The target is the bacterial small ribosomal subunit protein uS10.

Target sequence: MLEKQKAVKAKKDTKAKLRIKLKSYDAKMLESSVGKVVGLLIKSGAEIKGPIPLPKKRKLYTVLRANFKHKDSREQFERITYARMIDVVETGSKTMEYLQNLAIPVGVMVDVKVF

Starting antibody Fv, with heavy and light chains each numbered sequentially: VH: QVQLPESGPRLVKPSETLSLTCSVSGESISRGYYLYTWIRQHPGKGLEWIGNIFDPRITDYSPSLKTRLTISIDTSKNQFYLRLNSATAADTAVYYCARDELERDDRGAYNFAMVVWGQGTTVTVSS VL: DIVMTQSPLSLPVTPGEPASISCRSSQSLLSFSGTNKLDWYLQKPGQSPQLLIYLASNRFSGVPDRFSGSGSGTYFTLKISRVEAEDVGVYYCMQYSALPYTFGQGTKVEIK

In silico complex, binder last:
């Protein structure tokens, strides 16, 4: 009875134990890395919510292209940051070990917040 | 369509190393979030989980085999491997490789299930 | 290790009749969030195992709807509403809750 009530409450109001945010300028690399993190978490026995897409961020930059001899030589480029979030609502016995050992490409930024 | 042919010697002498290869055809082994598993089935008996690999540094092994067992992956050859040292007659079995894929229940929870299986290869350990 | 116990171990059936296989685990397979980490596999004669049911009750794609899984915690059931000749083989339950992952002994379903 009490364990059933705790399980129902936890399912409804469960706070994340960890929050993992992944960001990259490369959408394909991000999706591959998100998939690896999800698979790793499930393999470790963790329970998750997500992955949840976060709003992508677009920034415009104006830079000088040429060397110092080129006046008014400017170009604009845009850089889009793609982001995903995974909440770990319950860790498995090997979750932290696996996260420490996972290889992630240099172009993907991973932020882990512990609650 | 993904297929998982197993290959390796059919006969292994006692004390030698049992080595098997699982080739992944139809898809890159480094794609997505798959788990690659070895299962064996002793003659006239049921299925036994041996171990799995997710990443070269992320493996799990059956405790009864752990001291003799190595599972590894070569992404450039699209293959993963089983090595079982110091083979004995007790290692005689049909060996299967499998690909575990994430499946969702009706509430959106994930878990792995062995969706794709190889055809199996018989290994006999005998002098 | 979690011990998985199947019953019956041998199940002769008449085509068209229902069949039921039970699977009992030595510890609960129910996760914190309410998911039962139990799968069912069928190994037809001379073939590799194939996935039938995942997470206790979810039918895998392409599996006929005469197959259904139920149960929770430590007791699970696979039912075949109308057995067909192609359903012969050995049925295994498997727990995916704790390492090492373990199978039941298997239930051999065969035509009487």
């Amino acid at each position: 009875m009490l364990e059933k009530q705790k399980a129902v409450k936890a399912k409804k109001d469960t706070k994340a134990k960890l929050r993992i945010k992944l960001k990259s300028y490369d959408a394909k690399m991000l999706e591959s890395s998100v998939g690896k993190v999800v698979g790793l978490l499930i393999k470790s026995g963790a329970e998750i919510k997500g992955p949840i897409p976060l709003p992508k961020k677009r920034k415009l930059y104006t830079v000088l292209r040429a060397n110092f001899k080129h006046k008014d030589s400017r170009e604009q480029f845009e850089r889009i940051t793609y982001a995903r979030m995974i909440d770990v609502v319950e860790t498995g016995s090997k979750t932290m070990e696996y996260l420490q050992n996972l290889a992630i490409p240099v172009g993907v930024m991973v932020d882990v917040k512990v609650f | 369509q993904v297929q998982l042919p197993e290959s390796g010697p059919r006969l292994v002498k006692p004390s030698e190393t049992l080595s098997l290869t699982c080739s992944v055809s139809g898809e890159s082994i480094s794609r997505g979030y798959y788990l690659y598993t070895w299962i064996r089935q002793h003659p006239g008996k049921g299925l036994e989980w041996i171990g799995n690999i997710f990443d070269p540094r992320i493996t799990d092994y059956s405790p009864s085999l752990k001291t003799r067992l190595t599972i590894s992956i070569d992404t450039s050859k699209n293959q993963f491997y089983l090595r079982l040292n110091s083979a004995t007659a007790a290692d005689t079995a049909v060996y299967y490789c499998a690909r575990d894929e994430l499946e969702r229940d009706d509430r959106g929870a994930y878990n792995f299930a062995m969706v794709v299986w190889g055809q199996g290869t018989t290994v006999t350990v005998s002098s | 290790d979690i011990v998985m116990t199947q019953s019956p171990l041998s199940l002769p059936v008449t085509p068209g009749e229902p069949a039921s296989i039970s699977c009992r685990s030595s510890q609960s397979l129910l996760s914190f969030s309410g998911t039962n980490k139990l799968d069912w596999y069928l190994q037809k004669p001379g073939q590799s195992p194939q996935l039938l049911i995942y997470l206790a009750s979810n039918r895998f794609s392409g599996v006929p709807d005469r197959f259904s899984g139920s149960g929770s915690g430590t007791y699970f059931t696979l039912k075949i509403s109308r057995v067909e000749a192609e359903d012969v083989g050995v049925y295994y339950c498997m727990q995916y809750s704790a390492l090492p992952y373990t199978f039941g002994q298997g239930t051999k379903v065969e035509i009487k």

All structures here are computed models, so every effect on binding is a prediction, not a measurement.

Consider first heavy D60->K, which is predicted to weaken binding greatly. In CDR-H2 of the starting design, D60 forms salt bridges with target K43 and K94 and a hydrogen bond with target Y98. The lysine variant cannot be placed on the target with confidence. A positive charge between two lysines probably turns attraction into repulsion, and the starting design remains the running best.

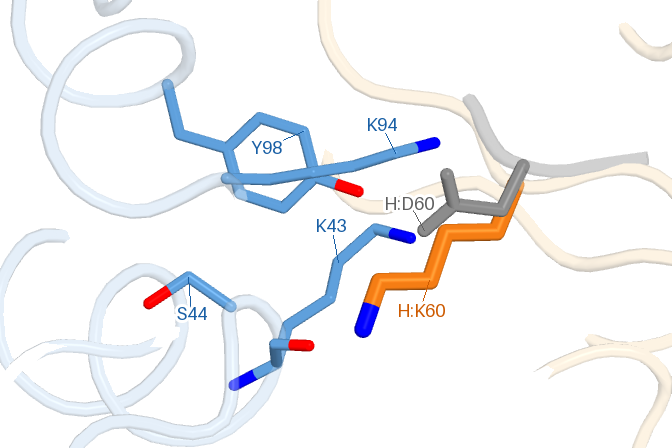
Heavy D60->K is laid onto the earlier design's pose near target K43, S44, K94 and Y98, with the old side chain gray, the new one orange and target residues blue. Only one of the repeated predictions is pictured each time, with dashes for its possible hydrogen bonds; a bond that most other predictions lack is treated as absent in the text.

Light Y96->S is likely an improvement. Neither side chain at this CDR-L3 position makes a lasting contact with the target, and elsewhere heavy R57 loses its hydrogen bond to the backbone of target N101. The contacts do not explain the gain, which may be indirect. The swap is carried forward.

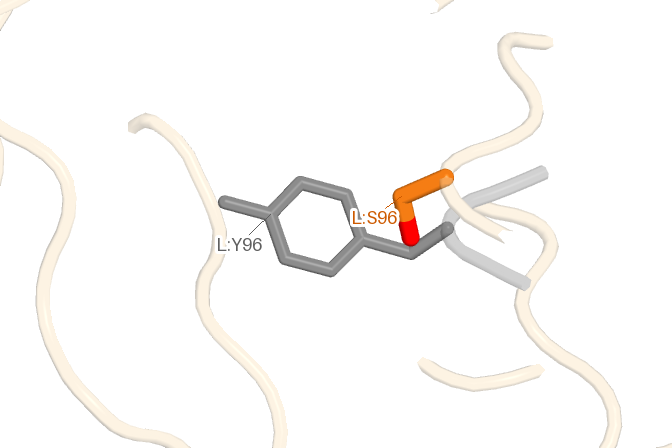
Light Y96->S is shown, with no target residue close enough to draw.

With light F32->Y, the modeled complex is about as tight as with the running best. In CDR-L1, F32 rests against target E90 and hydrogen-bonds through its backbone to target E47. Tyrosine preserves both interactions and adds packing and a hydrogen bond with target T14. The new bond may only repay the cost of taking those polar groups out of water. The swap is not kept.

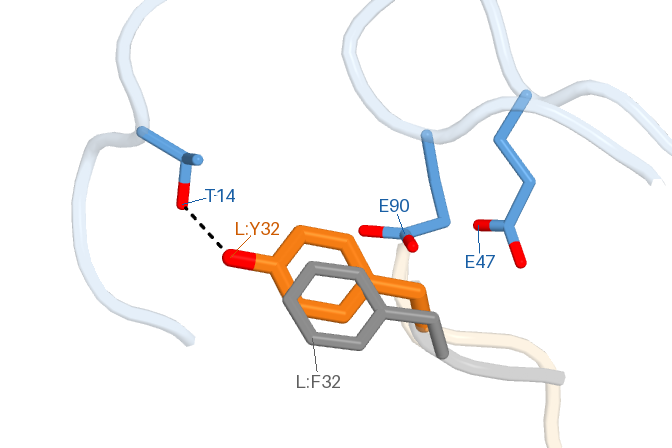
Light F32->Y is shown with target T14, E47 and E90.

The binder carrying heavy T59->A matches the running best in predicted binding. Threonine and alanine alike only graze target K43 and Y98, so this CDR-H2 side chain seems to contribute little, even though it lies next to D60. Heavy K66 comes close to the like-charged target K94, without an evident net cost. T59 stays.

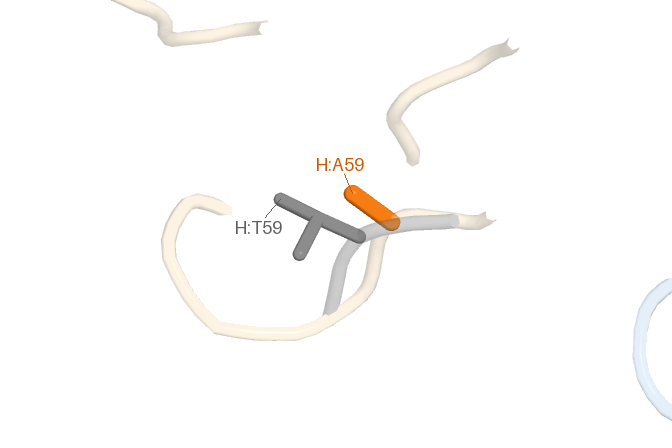
Heavy T59->A is shown, with no target residue near enough to appear.

Consider next heavy L35->I together with heavy L102->F, a pair expected to worsen binding. In CDR-H1, isoleucine packs against target K43 as leucine does. In CDR-H3, phenylalanine extends the leucine's contact with target I42 to V38 and G39 on the same helix, while heavy I58 loses contact with target L102. The larger ring may disturb the fit elsewhere, but this step cannot separate the two swaps. Both are dropped.

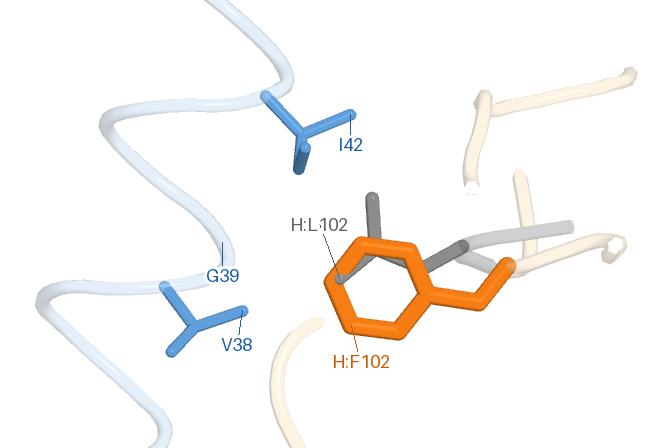
Heavy L102->F is shown with target V38, G39 and I42.

Heavy L102->I is likely a wash. Both side chains pack against target I42, and heavy Y110 regains a contact with target I48 that it has in the starting design. Leucine and isoleucine are equal in size and similarly nonpolar, which plausibly lets either cover this hydrophobic spot. The running best keeps its leucine.

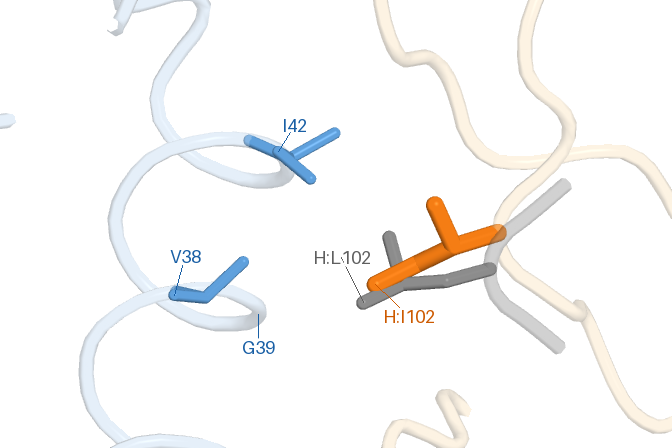
Heavy L102->I is shown beside target V38, G39 and I42.

The complex formed with heavy R104->L is predicted to be no different in strength from that of the running best. This CDR-H3 position has no persistent target contact as either arginine or leucine. Its charge therefore appears to matter little, and the swap is set aside.

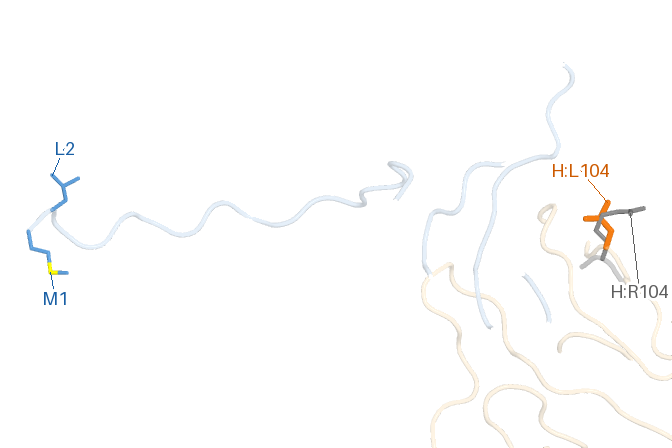
Heavy R104->L is shown with target M1 and L2.

The binder carrying heavy L35->V and heavy Y110->R outperforms the running best in modeled binding. Valine maintains the packing on target K43. In CDR-H3, arginine retains the tyrosine's contact with target I42 and adds a hydrogen bond to the backbone of target G50. Its long side chain suits such a site, offering a nonpolar stem for packing and a tip that can donate to a backbone carbonyl.

Other contacts shift as well. Light F32 now packs on target E47, light F32 and S33 lose their backbone hydrogen bonds to that residue, and heavy I58 no longer packs on target K43. The bond to G50 is a plausible source of the gain, but neither swap is tested alone. Both are carried forward.

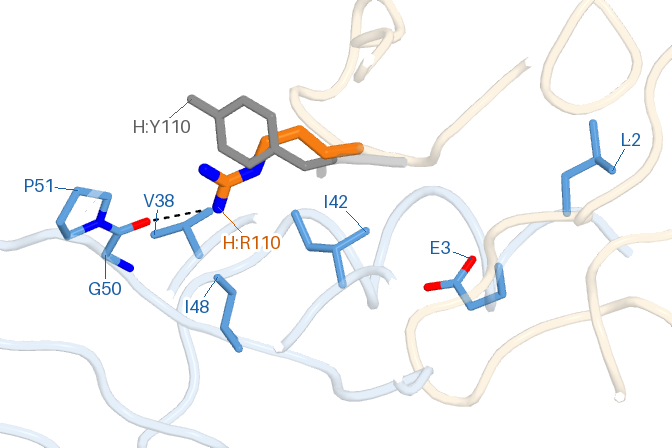
Heavy Y110->R is shown with target residues including V38, I42, I48, G50 and P51.

Consider heavy Y33->T combined with heavy F112->V, which together weaken predicted binding sharply. In CDR-H1, Y33 lies against target G35 and K36, whereas threonine reaches only G35. In CDR-H3, F112 covers target G39, I42 and K43, whereas valine holds no stable contact. Glycine leaves an opening on the helix surface that a ring can fill and valine is probably too short to reach. That loss may dominate, although the effects of the two swaps are not separated. Neither is kept.

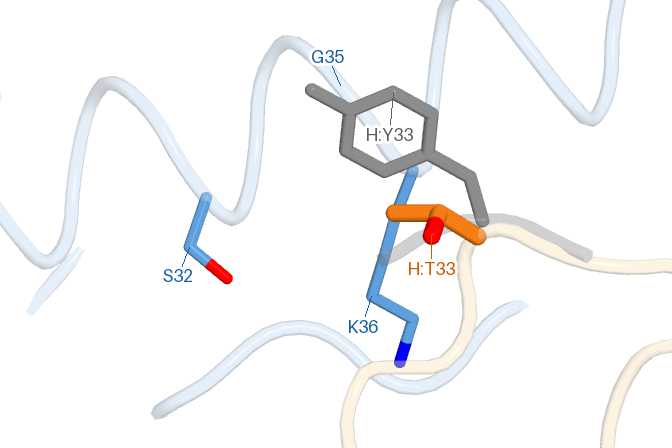
Heavy Y33->T is shown with target S32, G35 and K36.

Heavy L102->F, this time alone, is likely a setback. Phenylalanine touches only target I42, as leucine does, and light F32 loses its packing on target E47. Both designs containing this ring fare worse, while isoleucine is tolerated, which suggests that the site prefers an aliphatic side chain of about leucine's size. The running best is unchanged.

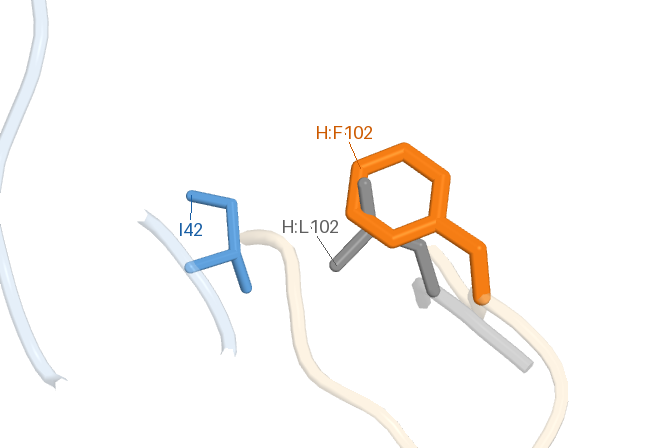
Heavy L102->F is shown with target I42.

The complex formed with heavy F112->Y is expected to be about as tight as with the running best. Tyrosine keeps the packing on target G39 and K43 but gives up the contact with I42. Set beside the valine variant, this suggests that a ring over the helix matters more than which ring it is. F112 stays.

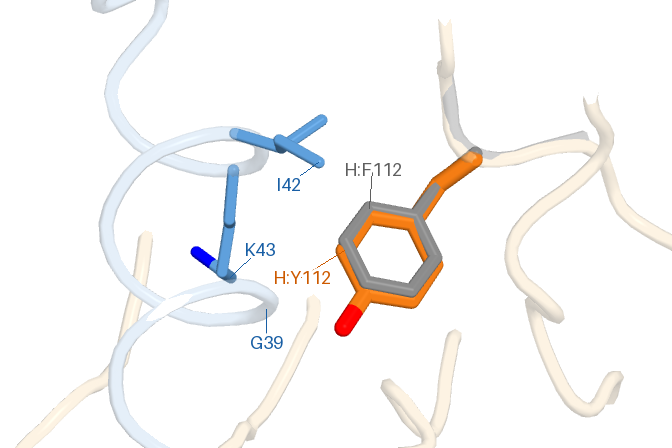
Heavy F112->Y is shown with target G39, I42 and K43.

The binder carrying heavy Y33->P is predicted to bind better than the running best. Where tyrosine touches target G35 and K36, proline packs on G35 and G39, two glycines one helical turn apart. Heavy F54 and D55 also gain contact with target L102. The compact, nonpolar ring probably fits this flat stretch closely, and it may stiffen CDR-H1 as well. Since a smaller residue can succeed here, loss of bulk at position 33 seems a poor explanation for the earlier result with threonine and valine. The swap is carried forward.

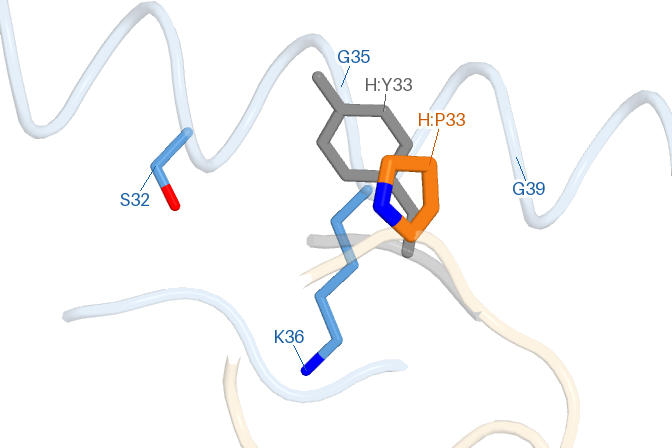
Heavy Y33->P is shown with target S32, G35, K36 and G39.

Consider then heavy P33->K, which is expected to make binding much worse. Lysine loses the proline's packing on target G35 and G39 and finds no consistent partner. Heavy F54, D55 and I58 all lose contact with target L102, although light S33 recovers its backbone hydrogen bond to target E47. A long, positive side chain probably fits poorly over the glycines and may be repelled by target K36. Proline is retained.

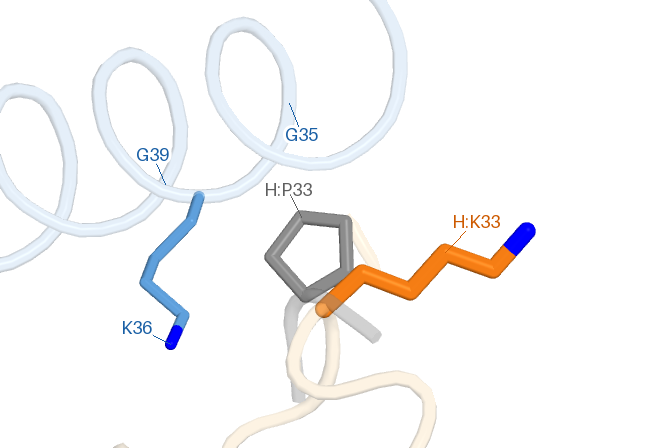
Heavy P33->K is shown with target G35, K36 and G39.

Light F32->Y with light S33->A likely makes no real difference. Tyrosine packs on target E47 and E90 just as phenylalanine does, and alanine replaces the serine's hydrogen bond to E47 with simple packing. Because tyrosine alone is neutral in an earlier step, the serine's bond appears dispensable, perhaps because water can serve the glutamate equally well. The pair is not adopted.

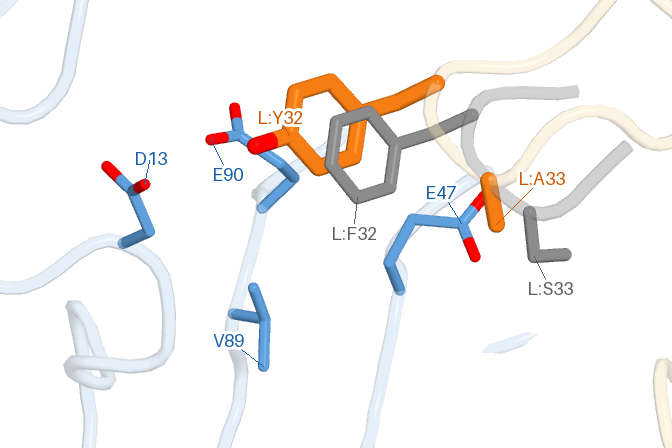
Light F32->Y and light S33->A are shown with target D13, E47, V89 and E90.

With light S33->Y, the modeled complex is again about as tight as with the running best. The hydrogen bond to target E47 gives way to packing against target K11, E47 and V89. Serine, alanine and tyrosine all appear acceptable here, so this part of the interface seems permissive. S33 stays.

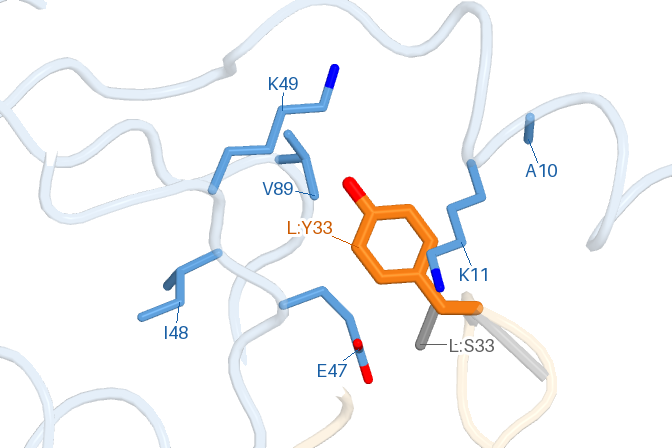
Light S33->Y is shown with the old binder laid onto the new pose, near target residues including K11, E47 and V89.

The best design overall carries heavy Y33->P, heavy L35->V, heavy Y110->R and light Y96->S. Its interface is modeled with confidence, and its predicted binding is far better than that of the starting design.

Final sequence: VH: QVQLPESGPRLVKPSETLSLTCSVSGESISRGPYVYTWIRQHPGKGLEWIGNIFDPRITDYSPSLKTRLTISIDTSKNQFYLRLNSATAADTAVYYCARDELERDDRGARNFAMVVWGQGTTVTVSS VL: DIVMTQSPLSLPVTPGEPASISCRSSQSLLSFSGTNKLDWYLQKPGQSPQLLIYLASNRFSGVPDRFSGSGSGTYFTLKISRVEAEDVGVYYCMQSSALPYTFGQGTKVEIK

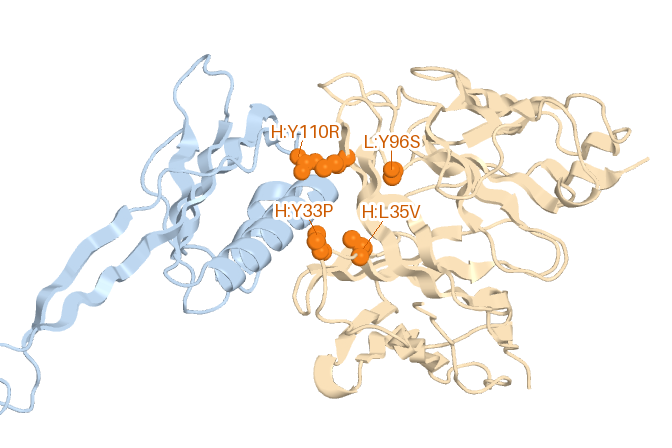
The whole final complex is shown with the target pale blue, the binder pale orange and the side chains that differ from the start as orange spheres.

The predictions favor a binder that covers the target helix from G35 to K43 with close-fitting side chains and answers its lysines with acidic ones. Heavy D60 pairs with target K43 and K94, heavy D55 pairs with target K36, and heavy N52 hydrogen-bonds to target K43. Heavy F54 and I58, which are never varied, supply nonpolar packing around target L40 and L102. The favored choices are proline at heavy 33 over the target glycines, an aromatic ring at heavy 112, and leucine or isoleucine at heavy 102 against target I42. Arginine at heavy 110, reaching the target G50 backbone, is favored as a pair with valine at heavy 35. Serine at light 96 is preferred to tyrosine for reasons the contacts leave open.

The models argue against lysine at heavy 33 or 60, phenylalanine at heavy 102, and the combination of threonine at heavy 33 with valine at heavy 112. Heavy 59 and 104 and light 32 and 33 tolerate the swaps tried, but extra contacts from those light-chain positions bring no predicted gain.